# Editing a nanobody against a YokE-like PH domain protein

The target was a YokE-like PH domain-containing protein from Loigolactobacillus bifermentans.

Target sequence: MLEPVSHGSIWDEVIEMNTYLEIIENQQAQFCYTNLYFTADSLQLTYTAGKQSTRRDTLDLTQIKQGIQDEFLGATRISFHYGDREYVFFSQGNGIIEYLTDHLGDQLVKIARTENAS

Starting nanobody, numbered sequentially along the chain: QVQLQESGGGLVQAGGSLRLSCTASGRADSVKLMGWFRQAPGKEREFVATVFWPLGLTDYADSVKGRFTISRDNAKNTVYLQMNSLKPEDTAVYYCAALSTVARTGIEDYTYWGQGTQVTVSS

Computed backbone of the complex, before any changes:
């Protein structure tokens, strides 16, 4: 699925989304396209790791750390740490940023470009 | 680690067009942000255009918006800069630059640079 089903301007929290995801672990980046959705207490990610294996990550929302929201080339970028991994998401006009902020809220520090100079 | 090779520079009359190419090799699969800078004699190097190729996100200097278009061929790790409606003030050495994806502890500075290709626009 390239985009969620549109129902006007409402957000698609009950519909699975597909988006670009970078996972950084041990200073190595893995680039994948993930299906994701939130439950009451977790973020569920399903993506292909390597050439043959589907992976499912269940991220306990209370264990997400160091969340940052900033701008990257006109796109909103959200990143956070979970265990030894950093997860990085980008806005694609599909509601993913609102979905993430609705569930991660106060865990995200917003950084404007000019404030990030130091 | 990553080598960048520019091509496509040359001499062109004002109003003309050129297309620059830059191919990344070596560990090129780690490069996600590529772009172009230029430096005219006696001036500081200035940003021209960039593309984040996994998502096709682009940005341009105001002085080139509407005249230059950056694009990429993901299979070949090559970016192109299509330069239209060239003006004498576009005369410069054009440098290809690249940055591997870096965690937020890093700066979005470009780490790899090509040797440059001369573009000369005559009136």
């Amino acid at each position: 699925m390239l985009e969620p089903v549109s129902h006007g301007s409402i957000w698609d929290e009950v519909i699975e989304m597909n988006t670009y995801l970078e996972i950084i672990e041990n200073q190595q980046a893995q680039f994948c396209y993930t299906n994701l959705y939130f439950t009451a207490d977790s973020l569920q990610l399903t993506y292909t790791a390597g050439k043959q294996s589907t992976r499912r990550d269940t991220l306990d929302l209370t264990q997400i750390k160091q969340g940052i929201q900033d701008e990257f080339l006109g796109a909103t970028r959200i990143s956070f740490h979970y265990g030894d991994r950093e997860y990085v998401f980008f806005s694609q006009g599909n509601g993913i940023i609102e979905y993430l902020t609705d569930h991660l809220g106060d865990q995200l520090v917003k950084i404007a470009r000019t404030e990030n100079a130091s | 680690q990553v080598q960048l090779q520019e091509s496509g520079g040359g001499l062109v009359q004002a109003g003309g067009s050129l297309r620059l190419s830059c191919t990344a090799s070596g560990r090129a699969d780690s490069v996600k942000l590529m772009g172009w800078f230029r430096q005219a004699p006696g001036k500081e190097r200035e940003f021209v255009a960039t593309v984040f190729w996994p998502l096709g996100l682009t940005d341009y200097a105001d002085s080139v918006k509407g005249r230059f278009t950056i694009s990429r061929d993901n299979a070949k790790n090559t970016v192109y800069l299509q330069m239209n409606s060239l003006k004498p003030e576009d005369t410069a050495v054009y440098y290809c630059a690249a940055l591997s994806t870096v965690a937020r502890t890093g700066i979005e500075d470009y780490t790899y640079w090509g040797q440059g290709t001369q573009v000369t626009v005559s009136s």

All structures and binding outcomes here are computer predictions, not measurements.

## Trial 1: K32Q and L55G

The binder's K32, in CDR1, lay against target F31, while L55, in CDR2, touched target Y20 and F90. Frankly, the double mutant looked like a step backward for predicted binding. It could not be placed reliably on the target, perhaps because glycine left two aromatic rings uncovered, though the lost lysine may also have mattered. The starting design remained the current lead.

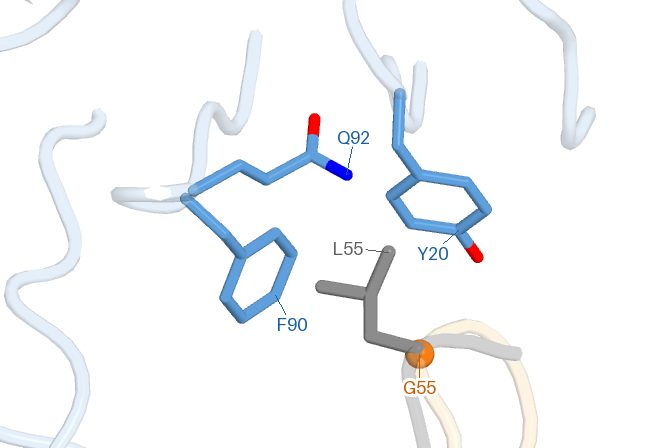
L55G near target Y20, F90 and Q92, overlaid on the earlier pose, with the old side chain gray, the new residue orange and the target blue. The close-ups each come from a single predicted structure, whose polar contacts are dashed; the discussion ignores those that don't recur across predictions.

## Trial 2: F52Q and D59S

In CDR2, F52 rested on target F72 and F90, and D59 on target L73. The bottom line was poorer predicted binding, and neither edit was kept. No dependable pose emerged; polar glutamine was probably a weak substitute for a ring between two phenylalanines.

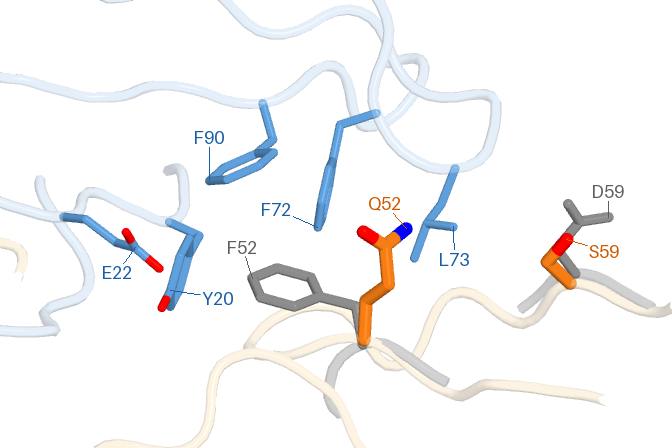
F52Q and D59S overlaid on the earlier pose, near target F72, L73 and F90.

## Trial 3: K32R and I107V

K32 touched target F31, whereas I107, in CDR3, had no lasting contact. With these edits, recognition was predicted to improve, and the variant became the current lead. The pose shifted, and R32 kept F31 while adding a salt bridge to target E22. Arginine's longer reach plausibly helped, although V107, still off the target, was not tested separately.

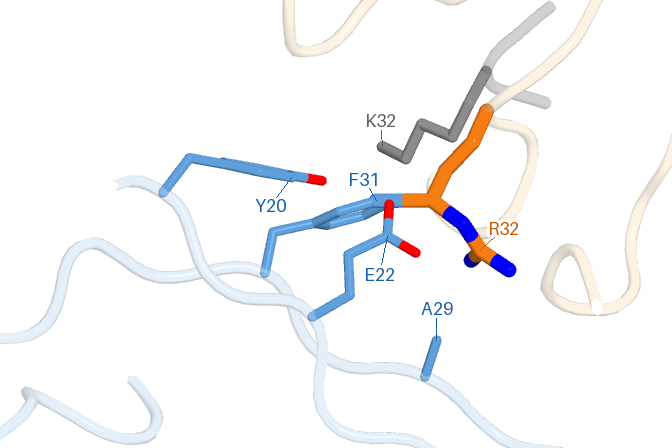
K32R with target Y20, E22, A29 and F31.

## Trial 4: L57V and A103D

L57, in CDR2, sat against target L73 and A75, and A103, in CDR3, grazed target R77. This mutant looked like a long step backward in the model and was dropped. Its placement was uncertain. Valine may have fitted the greasy patch poorly, or aspartate may have been repelled by the target's acidic residues despite the nearby arginine.

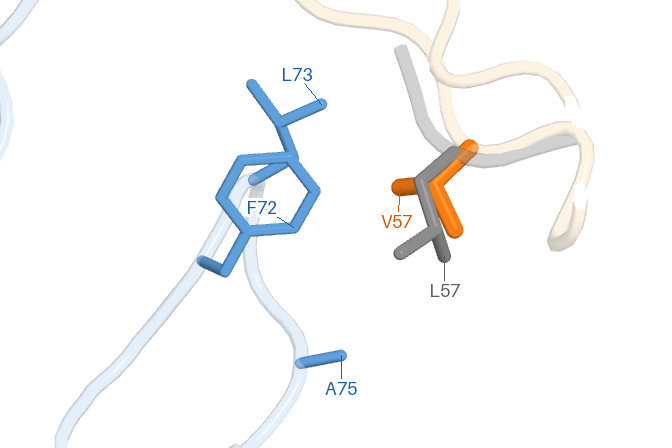
L57V overlaid on the earlier pose, beside target F72, L73 and A75.

## Trial 5: W53I and T58Y

Within CDR2, W53 made no consistent contact and T58 only brushed target L73. The verdict was improved predicted binding, so both edits entered the current lead. I53 and Y58 engaged the target no more than their predecessors, but binder L57 now reached target F72. The loop may have settled differently; the edited residues' own contacts did not explain the gain.

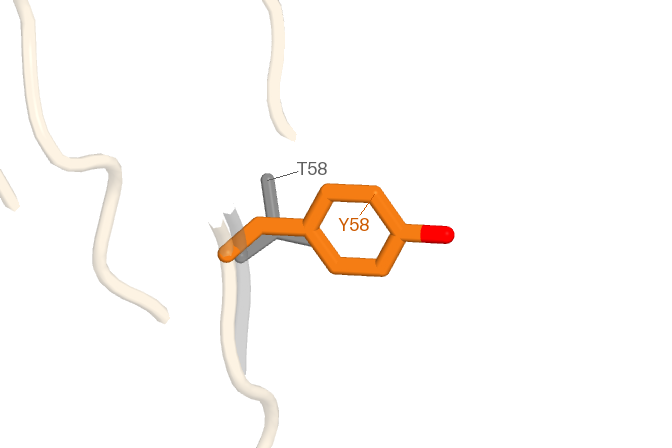
T58Y, with no target residue near enough to draw.

## Trial 6: P54L and L55Y

In CDR2, P54 leaned on target F31, and L55 nestled among target Y20, F31, F90 and Q92. With both replaced, recognition was expected to deteriorate sharply, and the current lead stood. The model found no convincing pose. Losing proline may have loosened the turn, and tyrosine may have been too bulky for leucine's niche.

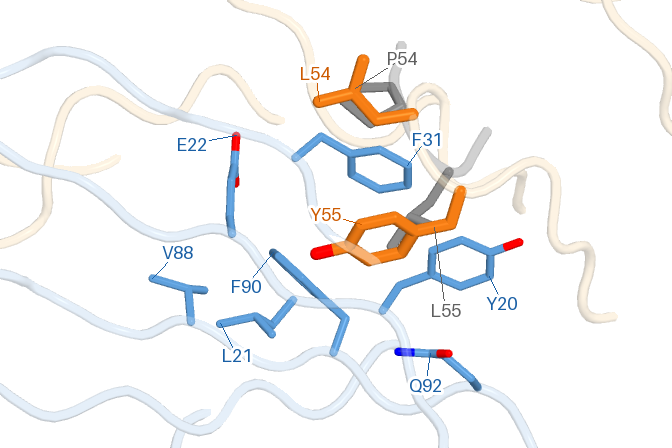
P54L and L55Y among target Y20, F31, F90 and Q92.

## Trial 7: L55G and L57F

L55 touched target Y20, F31, F90 and Q92, while L57 covered target F72, L73 and A75. In the model this pair looked like a major setback, and it was discarded. Again the pose was unresolved. Glycine removed a hydrophobic side chain that a larger ring two positions away apparently could not make up for.

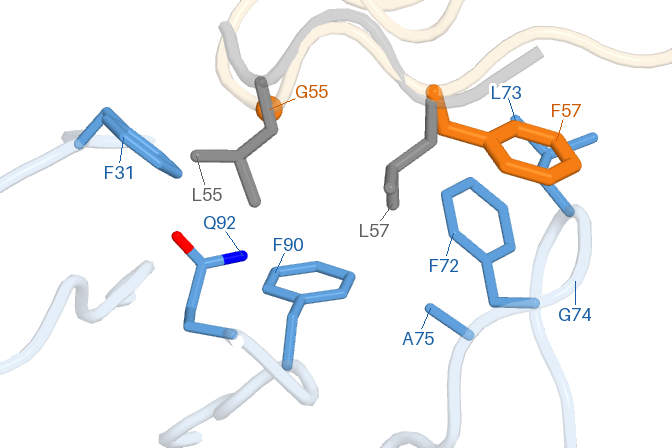
L55G and L57F overlaid on the earlier pose, near target F31, F72, L73 and F90.

## Trial 8: V102Y and T111D

In CDR3, V102 lay on target F72, and T111 had no regular partner. The net result was better predicted binding, and both edits joined the current lead. The binder repositioned, with Y102 against target I24 and D111 still making no stable contact. Tyrosine's broad face may have suited that strand, though the paired edit and changed pose blurred the credit.

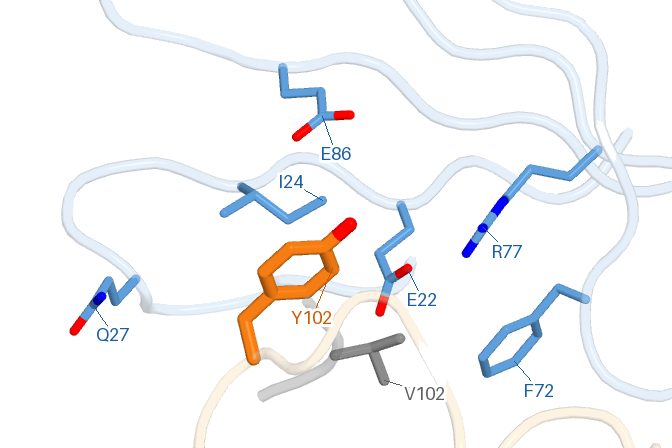
V102Y with target I24, Q27, F72 and R77.

## Trial 9: Y58T and G106Y

Y58 skimmed target L73, and G106, in CDR3, skimmed target F72 and L73. Given these edits, recognition was predicted to improve, and the variant became the current lead. The restored T58 stayed marginal, but Y106 packed against both F72 and L73. Binder L33 gained target F72, and binder F52 picked up L73 as T50 lost it. Placing a ring over this hydrophobic pair was the likeliest benefit.

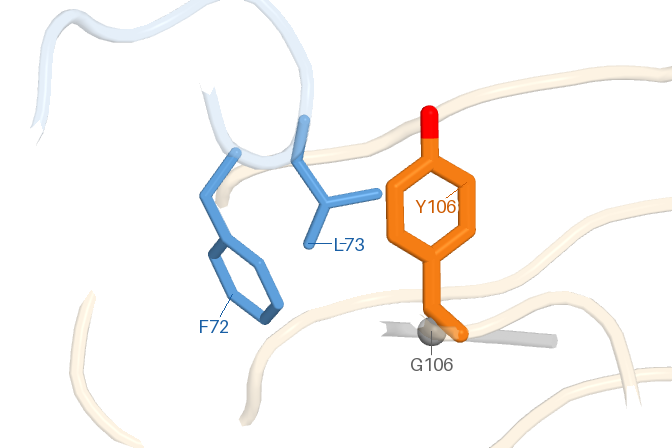
G106Y beside target F72 and L73.

## Trial 10: R32Y and Y106D

R32 formed a salt bridge with target E22 while sitting near the like-charged target R77; Y106 covered target F72 and L73. Frankly, the mutant looked far worse in prediction, and it was set aside. Y32 touched E22 and F31 but offered no charge, and D106 lost hold of the target. Giving up both an ion pair and a hydrophobic cover probably outweighed any relief from repulsion.

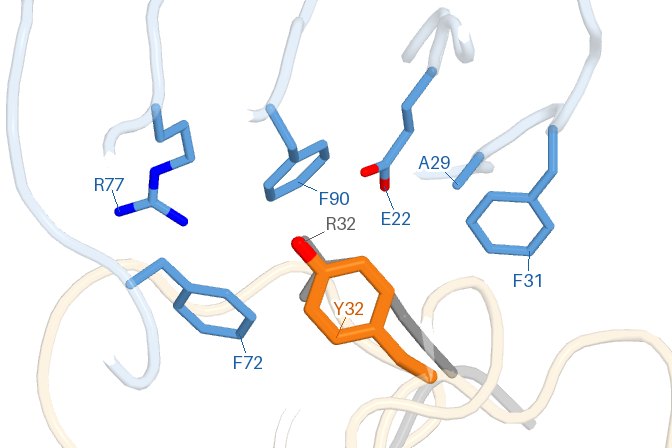
R32Y with target E22, F31 and R77.

## Trial 11: Y102G and R104F

Y102 rested on target I24. R104, also in CDR3, made salt bridges to target D70 and E86 and hydrogen bonds to S79 and the backbone of R77, whose positive charge lay close by. The bottom line was much poorer predicted binding, leaving the current lead unchanged.

G102 lost contact and F104 merely grazed R77. Binder R32 gained target A29, but F52 lost target F31 and L55 lost target Q92. Phenylalanine could not reproduce arginine's polar network, a likely cost alongside the missing tyrosine.

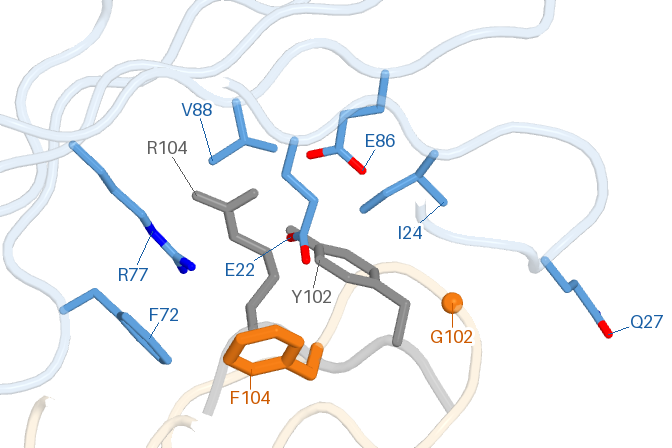
Y102G and R104F near target I24, R77 and E86.

## Trial 12: Y102V and Y106G

These edits restored the starting residues where Y102 touched target I24 and Y106 touched target F72 and L73. Recognition was expected to decline as a result, so both tyrosines stayed. V102 still reached I24 and added target Q27, whereas G106 had no lasting contact. Binder L33 also lost target F72, and L55 lost target Q92. This pointed toward position 106 as the larger loss, without proving it.

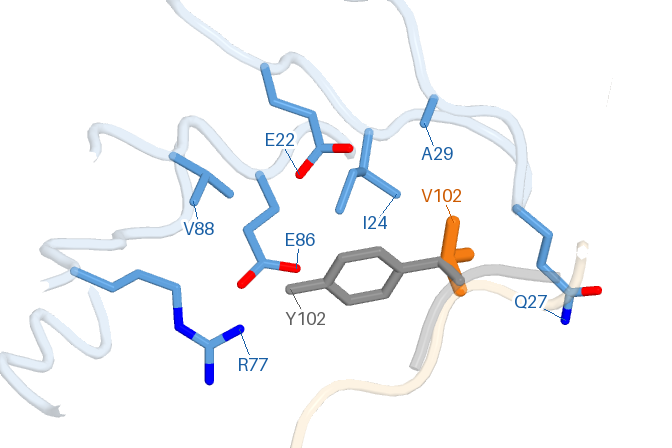
Y102V with target I24, Q27 and E86.

## Trial 13: L57W and R104I

L57 lay against target L73 and A75, and R104 linked target D70, E86, S79 and R77. The modelled mutant looked like a large step backward and was not kept. In a shifted pose, W57 retained leucine's partners and added target F90, but I104 disengaged and L55 lost target Q92. Extra hydrophobic contact apparently could not replace the salt bridges.

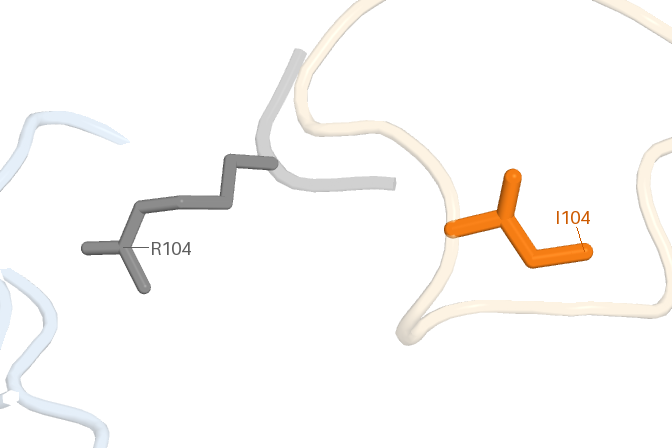
R104I, with the old binder laid onto the new pose and no target residue near enough to draw.

## Trial 14: F52N and P54V

F52 sat amid target F31, F72, L73 and F90, with P54 also on F31. The verdict was far weaker predicted binding, and the current lead held. No trustworthy pose was found. Small, polar asparagine probably left the aromatic cluster unfilled, while valine may have altered the turn.

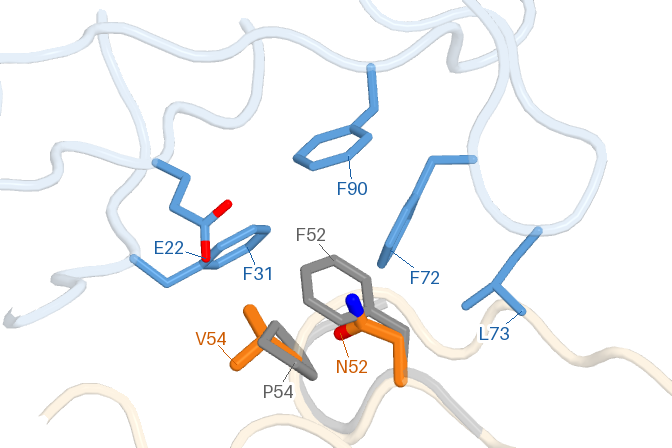
F52N and P54V overlaid on the earlier pose, near target F31, F72, L73 and F90.

## Trial 15: Y102H and V107I

Y102 touched target I24, and V107 brushed A117 and S118 at the target's C-terminal end. With these substitutions, recognition was predicted to fall steeply, and neither was retained. H102 kept I24 and added target E86, while I107 grazed target E115. Binder F52 lost target F31, and L55 lost target Q92. These modest changes did not readily explain so large a drop.

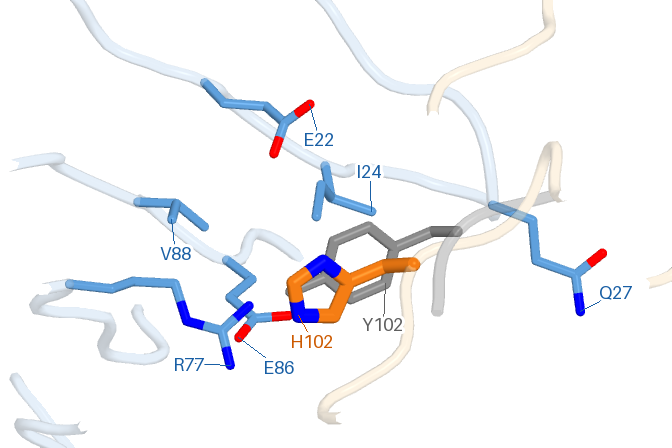
Y102H with target I24, R77 and E86.

## Trial 16: F52I and L57A

F52 contacted target F31, F72, L73 and F90, and L57 contacted target L73 and A75. This mutant looked much worse in the model and was dropped. It had no well-defined pose. Both replacements were hydrophobic but smaller, suggesting that this surface needed volume and shape as well as greasiness.

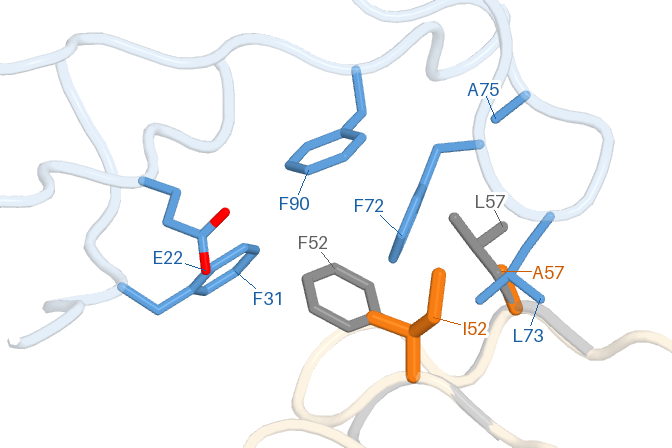
F52I and L57A overlaid on the earlier pose, near target F31, F72, L73, A75 and F90.

## Trial 17: R104G and Y106W

R104 bonded with target D70, E86, S79 and R77, while Y106 lay over target F72 and L73. The upshot was much poorer predicted binding, and the current lead stayed. The pose moved, and neither new residue held a contact. Binder T50 regained target L73, but F52 lost target F31 and L55 lost target Q92. Without arginine, CDR3 may have lost its anchor, so tryptophan's own suitability remained unclear.

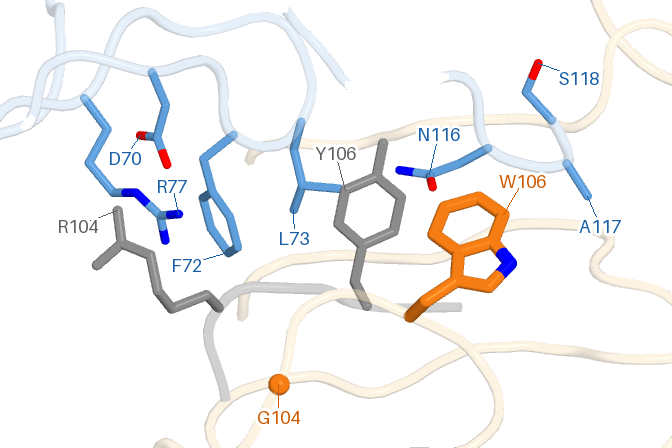
R104G and Y106W near target D70, F72, L73 and R77.

## The resulting design

The best design came from trial 9 and carried K32R, W53I, V102Y, G106Y, I107V and T111D. It was predicted to bind far better than the start, with a confidently modelled interface.

Final sequence: QVQLQESGGGLVQAGGSLRLSCTASGRADSVRLMGWFRQAPGKEREFVATVFIPLGLTDYADSVKGRFTISRDNAKNTVYLQMNSLKPEDTAVYYCAALSTYARTYVEDYDYWGQGTQVTVSS

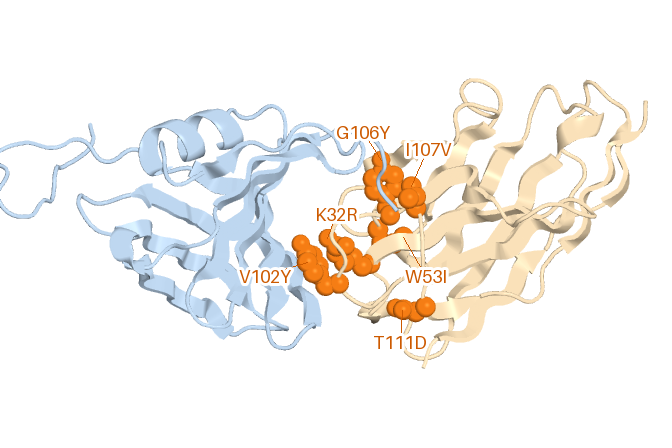
The final complex, with the target pale blue, the binder pale orange and side chains differing from the start as orange spheres.

## What this target wants from a binder

The predictions favored hydrophobic coverage of target Y20, F31, F72, L73, A75 and F90. On the binder, that meant an aromatic F52 at the center, proline at 54, leucines at 55 and 57, and L33 and Y106 against the F72 region. Tyrosine at 102 covered target I24.

They also favored arginines facing the target's acids: R32 for E22, and R104 for D70 and E86, despite the nearby target R77. Binder positions 53, 107 and 111 made little or no contact, so their preferences remained uncertain.

Because edits came in pairs, no single substitution was proven responsible. Still, the predictions argued against smaller or polar residues at 52, glycine or tyrosine at 55, glycine or aspartate at 106, and uncharged replacements for either arginine.